# Design review: a minibinder against large ribosomal subunit protein uL5

Target, large ribosomal subunit protein uL5: MAARLKEKFIKEIRPALQKELGLENTMAVPRIEKIVLNMGLGEATQNSKLLDPLVADLAAIAGQKPVTTRAKKSIAAFKVREGMPIGAMVTLRGDTMYEFLDRLISVGLPRVRDFRGVSTKSFDGRGNYTLGVRDQLIFPEIDISKVEKLKGMNITIVTTAQDDNSARALLKQFGVPFRQTA

Starting binder: SLEEIAQLIINKFYQKYGIDEANILMYAVEYAKEKGEKELKKIIKAGAKMIADAFSDEDEELLKYQ

In silico complex, binder last:
């Protein structure tokens, strides 16, 4: 079955967004390019007994095998040296990307304790958005009875939008539940 | 909570420096959570100092409650 959100983008979101942003060219309408999952592993990077279950958790959430992330610079305040393993990462594209986003919005985010919406300001100025979750338990793929360690994750949504307003409009159309401001 | 503040700072790292530096801070936060609240506060303070000019008024109000 084709991903529901991919079909929704083509049939509903792209036309609506073109009108909302006042774009003459359909090719100029922003789209989601990829979703990057990052898990910070902390002390587990040095202990395979802790590392392997966490990597397996990320693999179950993503539906594909993660890669180890390594520090690209040294920061003494954080006791990190360049090249040091710091986490695990998965990049989702195509149908798996849209399927993950659908599960995140429909199942994952509603399970967040005291959920009030995601920040409207976590854009990078280049049309990309980062969402942090406290642990992997919000994901339906995770068997709570088998989890030993809880680790935080960042979910980065990379878009083709060129500014934060366009990216926010895109994600809002997909159903991302943004926090209503105070 | 300290975890909410840590996530705010991670997001600000992403905005100011990019994903590579945000990943480094994520590692540090997860490491500090295993060591205790005092260590987590140290990481938060160090991260906040590095990004002090990136905070909005709303973000600063949140930090005052901690």
């Amino acid at each position: 079955m084709a991903a529901r959100l991919k079909e929704k983008f083509i049939k509903e979101i792209r036309p609506a967004l073109q009108k909302e942003l006042g774009l003459e060219n359909t090719m100029a309408v922003p789209r989601i390019e990829k979703i990057v999952l990052n898990m910070g592993l902390g002390e587990a990077t040095q202990n395979s007994k802790l590392l392997d279950p966490l990597v397996a958790d990320l693999a179950a959430i993503a539906g594909q095998k993660p890669v180890t992330t390594r520090a690209k610079k040294s920061i003494a305040a954080f006791k990190v040296r360049e090249g040091m393993p710091i986490g695990a990462m998965v990049t989702l594209r195509g149908d798996t990307m849209y399927e993950f986003l659908d599960r995140l919005i429909s199942v994952g985010l509603p399970r967040v304790r005291d959920f009030r919406g995601v920040s409207t300001k976590s854009f990078d100025g280049r049309g990309n958005y980062t969402l942090g979750v406290r642990d992997q338990l919000i994901f339906p793929e995770i068997d709570i009875s088998k989890v030993e360690k809880l680790k935080g994750m960042n979910i980065t949504i990379v878009t083709t939008a060129q500014d934060d307003n366009s990216a926010r409009a895109l994600l809002k159309q997909f159903g991302v539940p943004f926090r209503q401001t105070a | 909570s300290l975890e909410e503040i840590a996530q705010l700072i991670i997001n600000k790292f992403y905005q100011k420096y990019g994903i590579d530096e945000a990943n480094i801070l994520m590692y540090a936060v997860e490491y500090a959570k295993e060591k205790g609240e005092k260590e987590l506060k140290k990481i938060i303070k160090a991260g906040a100092k590095m990004i002090a000019d990136a905070f909005s008024d709303e973000d600063e109000e949140l930090l005052k409650y901690q």

Nothing here was measured experimentally; all structures and binding outcomes were computational predictions.

## Step 1

The binder's first edits were phenylalanine 13 to leucine, aspartate 20 to glutamine and alanine 28 to leucine. Phe13 and Ala28 had both rested against target Phe78, and Asp20 against target Lys72.

The variant's predicted grip loosened sharply, so the starting design remained the parent sequence. No reliable bound structure emerged. Reshaping both side chains around target Phe78 may have spoiled their fit to its ring, although no edit was tested alone.

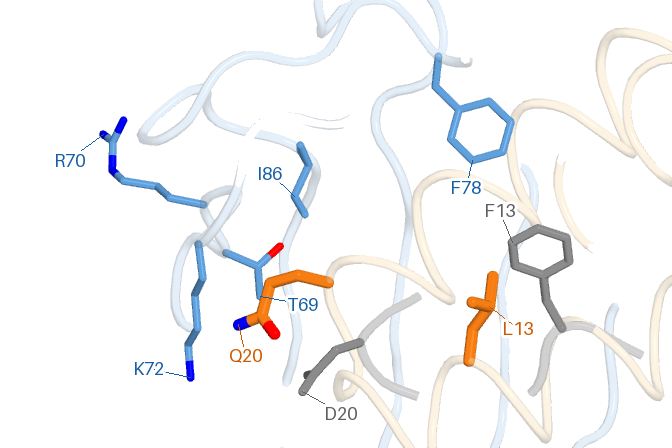
Aspartate 20 to glutamine and phenylalanine 13 to leucine, with old side chains gray, new ones orange, and target residues including Lys72 and Phe78 blue. Throughout, dashed lines are the polar contacts of just the one model drawn; the text goes by what most predictions agree on, which may be fewer bonds.

## Step 2

This step changed isoleucine 10 to valine, aspartate 20 to proline and tyrosine 27 to aspartate. Ile10 had grazed target Asn154, Asp20 had touched target Lys72, and Tyr27 had covered target Gly42, Thr45, Val80, Met84 and Ile86.

In terms of predicted binding, the variant was far inferior to the parent sequence and was dropped. Its position on the target was uncertain. Aspartate probably suited the largely nonpolar patch under Tyr27 poorly, and proline may have disturbed the binder's second helix.

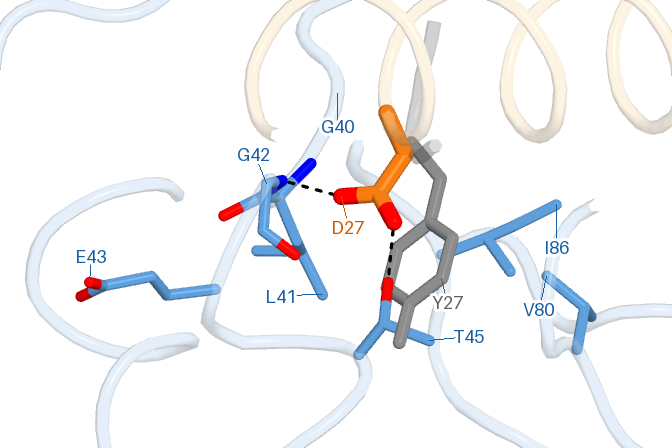
Tyrosine 27 to aspartate, beside target Gly42, Thr45, Val80 and Ile86.

## Step 3

The edits were asparagine 11 to histidine, isoleucine 24 to valine, glutamate 30 to asparagine and glutamate 58 to lysine. Asn11 had hydrogen-bonded to target Ser122, and Ile24 had nestled among target Ala71, Lys73, Ile75, Phe78 and Val80. Glu30 had hydrogen-bonded to the backbone of target Gly152, and Glu58 had formed a salt bridge with target Lys121.

After these edits, the binder was expected to bind far more loosely, and none was kept. No dependable complex was obtained, but an underfilled pocket, lost hydrogen bonds and repulsion from target Lys121 were all plausible causes.

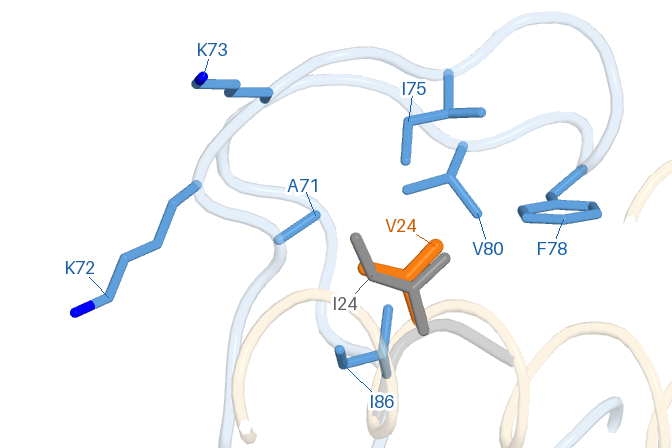
Isoleucine 24 to valine, among target Ala71, Ile75, Phe78 and Val80.

## Step 4

This variant changed serine 1 to glycine, isoleucine 24 to glutamate and glutamate 30 to threonine. Ser1 had made no lasting contact, Ile24 had filled its pocket, and Glu30 had reached target Gly40, Lys151 and Gly152.

Taken together, the edits appeared to disfavor modelled binding and were discarded. Glu24 hydrogen-bonded to the backbone of target Lys72 and Lys73 but lost target Phe78. Thr30 bonded to the backbone of target Gly40 instead of Gly152. The new bonds may not have repaid the cost of placing a charge among nonpolar side chains.

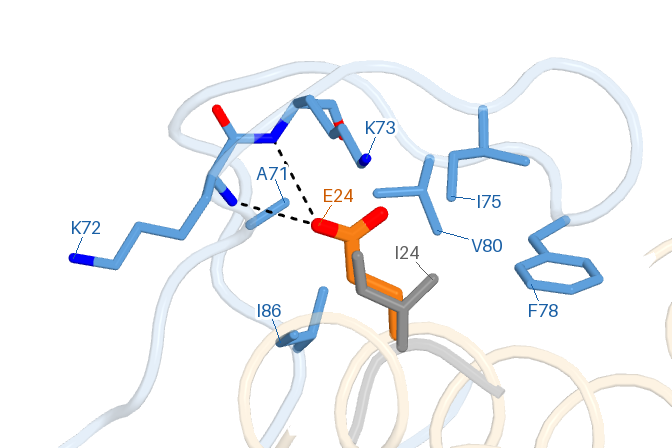
Isoleucine 24 to glutamate, with target Lys72, Lys73, Ile75 and Phe78.

## Step 5

Next came glutamine 7 to glutamate, glutamate 21 to arginine and methionine 26 to phenylalanine. Gln7 had hydrogen-bonded to target Asn154, and Glu21 had paired with target Lys73. Met26 had lain across target Asn38, Met39, Gly40, Met153 and Asn154.

Predicted binding went down steeply, and the parent sequence stood. The variant could not be placed reliably. A rigid ring may have fitted the target's strands less well than flexible methionine, while arginine could have repelled target Lys73.

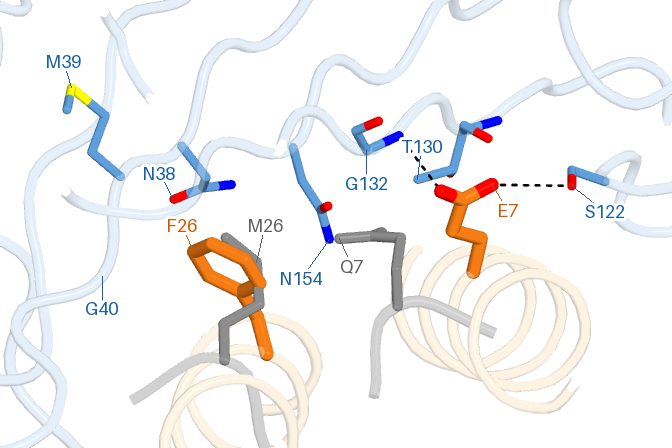
Methionine 26 to phenylalanine and glutamine 7 to glutamate, near target Asn38, Gly40, Gly132 and Asn154.

## Step 6

The edits were glutamate 4 to arginine, glutamate 30 to isoleucine, lysine 35 to arginine and alanine 46 to glutamate. Glu4 had lacked a steady partner, and Glu30 had bonded to target Gly152. Lys35 had paired with target Glu43, and Ala46 had brushed target Ala77 and Phe78.

The computed grip loosened greatly, and the variant was set aside without a trustworthy bound structure. Isoleucine could not supply Glu30's side-chain hydrogen bond, and a charge beside target Phe78 may have added to the cost.

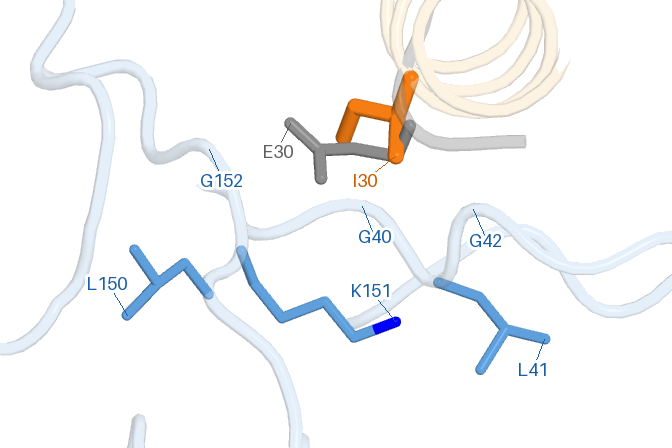
Glutamate 30 to isoleucine, beside target Gly40, Lys151 and Gly152.

## Step 7

This step changed glutamate 4 to tryptophan, aspartate 20 to glycine, glutamate 21 to leucine and alanine 46 to phenylalanine. Asp20 and Glu21 had met target Lys72 and Lys73, respectively. Ala46 had skimmed target Ala77 and Phe78, while Glu4 had no regular contact.

For binding the target, the variant was predicted to be far inferior to the parent sequence, which was retained. No clear binding arrangement emerged. Possible reasons included losing the salt bridge to target Lys73, loosening the helix with glycine and crowding target Phe78.

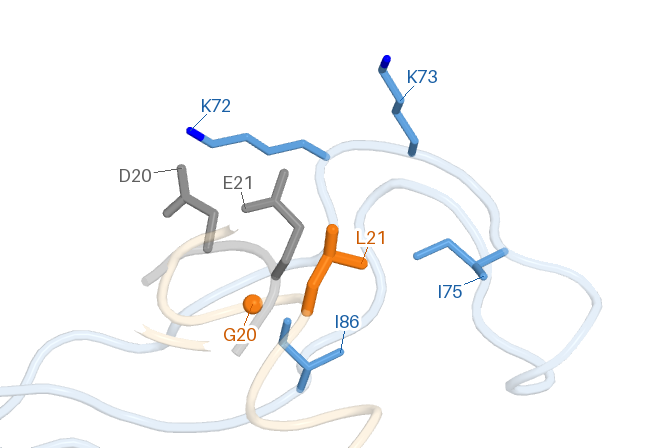
Glutamate 21 to leucine and aspartate 20 to glycine, near target Lys72 and Lys73.

## Step 8

The only edit was tyrosine 27 to methionine. The ring had spanned target Gly42, Thr45, Val80, Met84 and Ile86.

After this edit, the binder was predicted to bind more loosely, so tyrosine stayed. Met27 kept target Gly42, Thr45 and Ile86 but lost Val80 and Met84. Elsewhere, binder Tyr14, Met26 and Glu58 lost contacts with target Asp124, Gly40 and Lys121, respectively. Nonpolar character alone seemed insufficient here, probably because covering the whole patch took the ring's breadth.

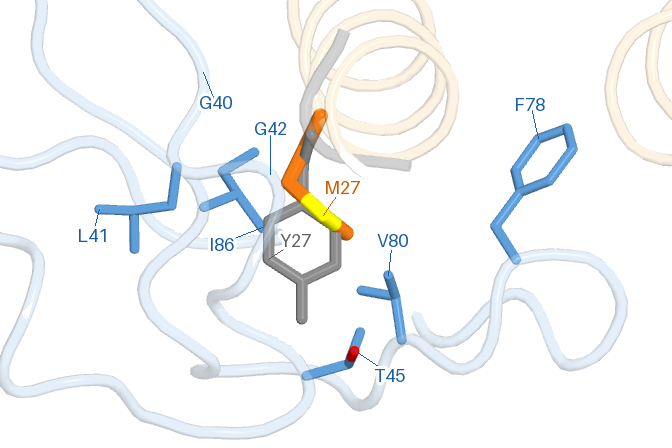
Tyrosine 27 to methionine, with target Gly42, Thr45, Val80 and Ile86.

## Step 9

The edits were aspartate 20 to asparagine, asparagine 23 to threonine, tyrosine 31 to lysine and glutamate 34 to alanine. Asp20 had touched target Lys72, Asn23 had hydrogen-bonded to target Asn38, and Tyr31 had leaned on target Gly42 and Glu43. Glu34 had paired with target Lys149 and Lys151 while sitting near the like-charged target Glu43.

Taken together, the edits appeared to favor modelled binding, and the variant became the parent sequence. Asn20 hydrogen-bonded to the backbone of target Arg70 and Lys72. Thr23 kept the bond to target Asn38 and added packing against Ile86. Lys31 retained target Gly42, while Ala34 only grazed target Glu43. Backbone bonding, extra packing and relief of repulsion could each have contributed, despite the lost salt bridges.

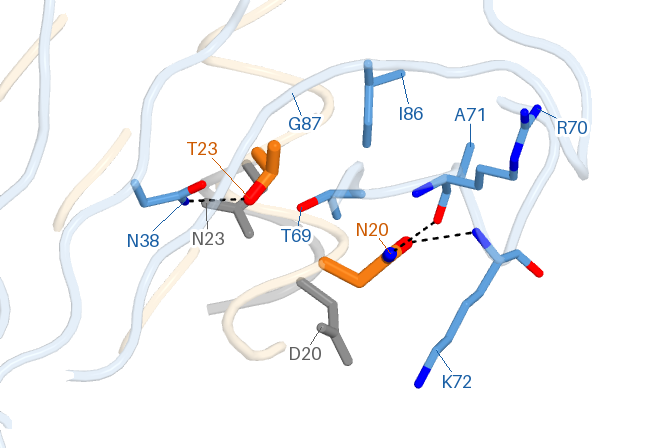
Aspartate 20 to asparagine and asparagine 23 to threonine, with target Asn38, Arg70, Lys72 and Ile86.

## Step 10

This variant changed tyrosine 14 to valine, isoleucine 19 to tyrosine, tyrosine 27 to alanine and glutamate 30 to glutamine. Tyr14 had lightly touched target Thr130 and Thr156, and Ile19 had grazed target Val36, Asn38 and Met89. Tyr27 had covered its broad patch, and Glu30 had engaged target Lys151 and Gly152.

Expected binding went down, and the edits were dropped. Val14 made only faint contacts, while Tyr19 settled against target Val36, Met89 and Thr156. Ala27 reached only target Leu41, and Gln30 bonded to the backbone of target Gly42. Losing the Tyr27 ring plausibly outweighed any benefit from Tyr19.

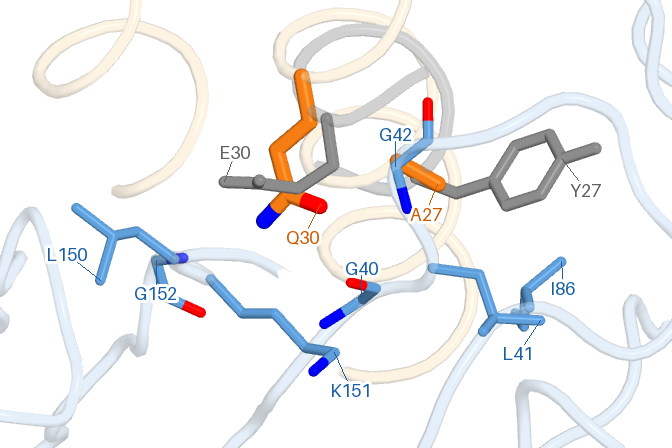
Tyrosine 27 to alanine and glutamate 30 to glutamine, near target Leu41, Gly42, Lys151 and Gly152.

## Step 11

The only edit was alanine 22 to methionine, at a position in the second helix that had made no steady target contact.

The predicted grip tightened, and the edit entered the parent sequence. Met22 lay against target Asn154. Binder Asn11 switched its hydrogen bond from target Ser122 to Asn154, Tyr14 regained target Asp124, and Gln15 gained a backbone bond to target Lys121. The longer side chain probably filled unused space over the target's strands and may have helped seat the binder's first helix.

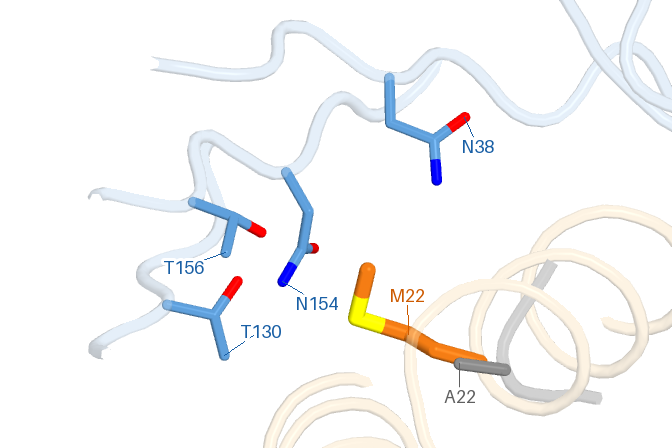
Alanine 22 to methionine, with target Asn38, Thr130, Asn154 and Thr156.

## Step 12

Next came glutamine 15 to arginine, glutamate 21 to aspartate, glutamate 30 to leucine and glutamate 58 to proline. Gln15 had bonded to the backbone of target Lys121 and Phe123, and Glu21 had touched target Lys73. Glu30 had held target Lys151 and Gly152, while Glu58 had paired with target Lys121.

In terms of computed binding, the variant was far inferior to the parent sequence and was rejected. It had no convincing bound position. Disrupted polar contacts were a likely cause, and proline may have distorted the binder's fourth helix.

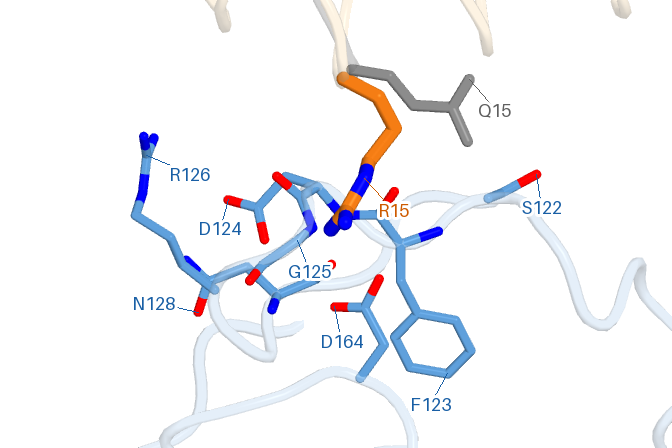
Glutamine 15 to arginine, overlaid on the parent sequence's bound position near target Ser122, Phe123 and Asp124.

## Step 13

The edits were asparagine 11 to isoleucine, tyrosine 14 to glutamine, asparagine 20 to glutamine and methionine 22 to glutamine. Asn11 and Met22 had both engaged target Asn154. Tyr14 had covered target Asp124, Asn128, Thr130 and Thr156, and Asn20 had bonded to target Arg70 and Lys72.

After these edits, much looser binding was predicted, and the parent sequence stood. Gln20 preserved the backbone bonds, but Gln14 and Gln22 made only glancing contacts. Ile11 rested on target Ser122 without the bond to Asn154, and binder Gln15 and Glu30 also lost backbone bonds. The damage therefore probably arose at positions 11, 14 or 22.

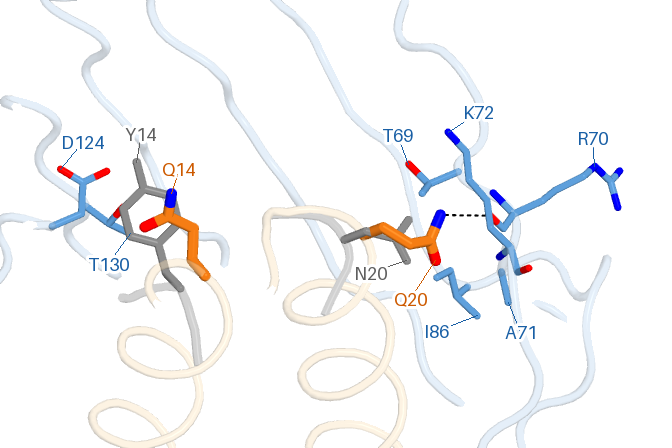
Asparagine 20 to glutamine and tyrosine 14 to glutamine, with target Arg70, Lys72, Asp124 and Thr130.

## Step 14

This step changed asparagine 20 to glycine, glutamate 21 to threonine and alanine 34 to glycine. Asn20 had bonded to the backbone of target Arg70 and Lys72, Glu21 had touched target Lys73, and Ala34 had rested on target Glu43.

As a set, the edits appeared to strongly disfavor predicted binding and were not kept. The complex was poorly defined. Besides removing contacting side chains, the glycines may have destabilized the second helix, which carried most of the interface.

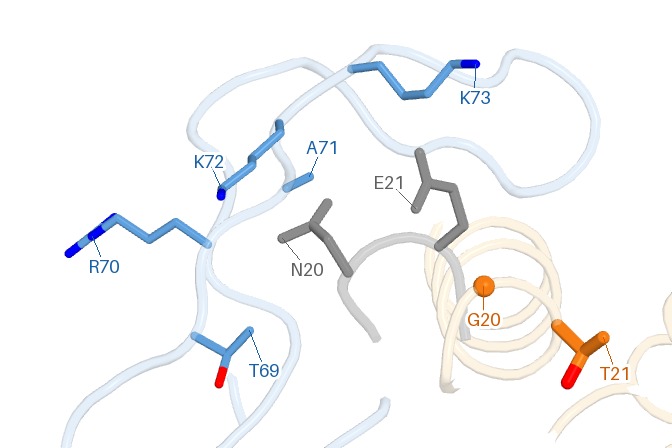
Asparagine 20 to glycine and glutamate 21 to threonine, overlaid on the parent sequence's bound position near target Arg70, Lys72 and Lys73.

## Step 15

The edits were isoleucine 10 to tryptophan, isoleucine 19 to glutamate, tyrosine 27 to asparagine and methionine 50 to proline. Both isoleucines had only brushed the target. Tyr27 had covered the patch around target Val80, and Met50 had pressed against target Ile75 and Phe78.

Modelled binding fell sharply, leaving the parent sequence unchanged. No credible complex was available to explain it. Asparagine was probably too small and polar to replace Tyr27, and proline may have broken the binder's third helix.

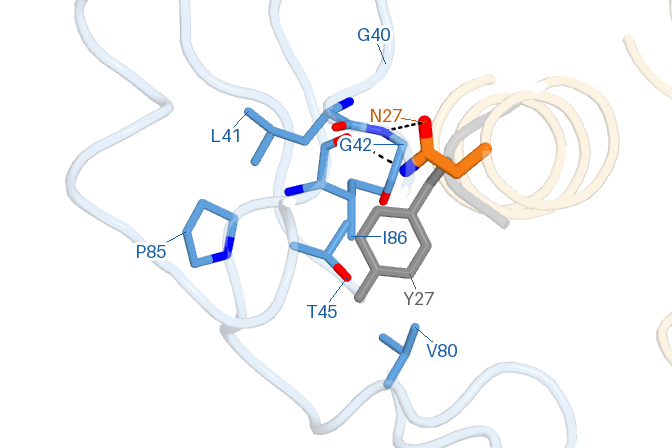
Tyrosine 27 to asparagine, beside target Gly42, Thr45, Val80 and Ile86.

## Step 16

This variant changed asparagine 20 to aspartate, threonine 23 to isoleucine and lysine 41 to arginine. Asn20 had bonded to target Arg70 and Lys72. Thr23 had hydrogen-bonded to target Asn38 and touched Thr69 and Ile86, while binder Lys41 had no lasting contact.

The predicted grip tightened, making this the parent sequence. Asp20 exchanged the backbone bonds for a salt bridge with target Lys72. Ile23 lost the hydrogen bond but kept the same neighbors, Arg41 made no steady contact, and Ile24 lost target Phe78. Fuller nonpolar packing at position 23 or the new charge pair could have explained the gain, but neither was isolated.

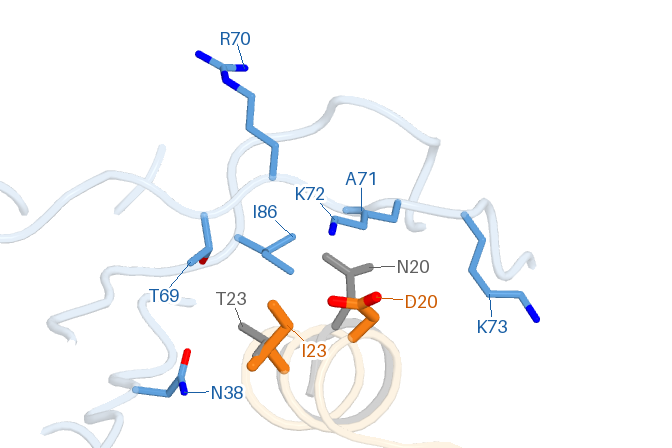
Threonine 23 to isoleucine and asparagine 20 to aspartate, with target Asn38, Thr69, Lys72 and Ile86.

## Step 17

The edits were phenylalanine 13 to tryptophan, isoleucine 24 to phenylalanine and methionine 26 to tyrosine. Phe13 had touched target Phe78, Ile24 had sat among target Ala71, Lys73, Ile75 and Val80, and Met26 had spanned the strands around target Asn38 and Asn154.

In predicted binding, the variant was far inferior to the parent sequence and was discarded. It found no reliable position on the target. Each edit added bulk at an occupied site, so crowding was a reasonable inference.

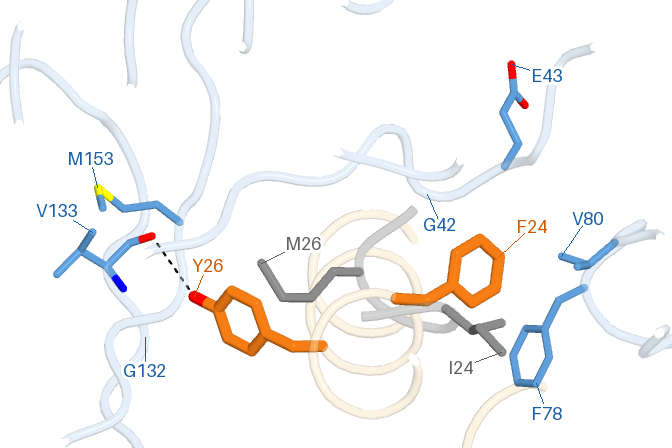
Isoleucine 24 to phenylalanine and methionine 26 to tyrosine, with target Phe78, Val80, Gly132 and Met153.

## The resulting design

The best design came from step 16: SLEEIAQLIINKFYQKYGIDEMIILMYAVEKAKAKGEKELRKIIKAGAKMIADAFSDEDEELLKYQ

It was predicted to bind far better than the start, with a confidently modelled interface. Its net edits were alanine 22 to methionine, asparagine 23 to isoleucine, tyrosine 31 to lysine, glutamate 34 to alanine and lysine 41 to arginine. Position 20 had returned to aspartate.

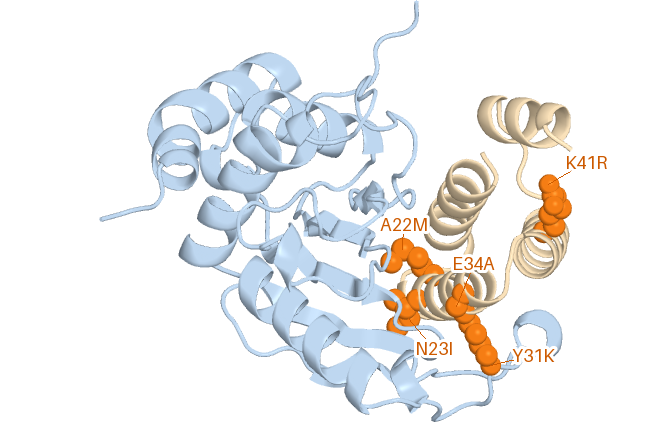
The final complex, with the target pale blue, the binder pale orange and side chains that differ from the start shown as orange spheres.

## What this target wants from a binder

The predictions favored a closely fitted, mostly nonpolar face on the binder's second helix. That meant branched side chains at position 23, against target Thr69 and Ile86, and position 24, against target Ile75 and Val80. It also meant flexible methionines at 22 and 26 near target Asn154, and a broad aromatic ring at 27. Only the preferences for Met22 over alanine and Tyr27 over methionine rested on single edits.

Around this core, the favored designs enclosed target Phe78 with binder Phe13, Leu25, Ala28, Ile43 and Met50. They kept Tyr14 over target Thr130, and hydrogen-bonding amides at binder positions 7, 11 and 15. In the best design, acidic residues at 20, 21 and 30 paired with target Lys72, Lys73 and Lys151, although asparagine also served at 20.

Mostly on the evidence of combined edits, the predictions argued against shrinking Tyr27, placing charge at 24 or 27, enlarging already well-packed side chains, replacing Glu30, or introducing glycine or proline into the binder's helices.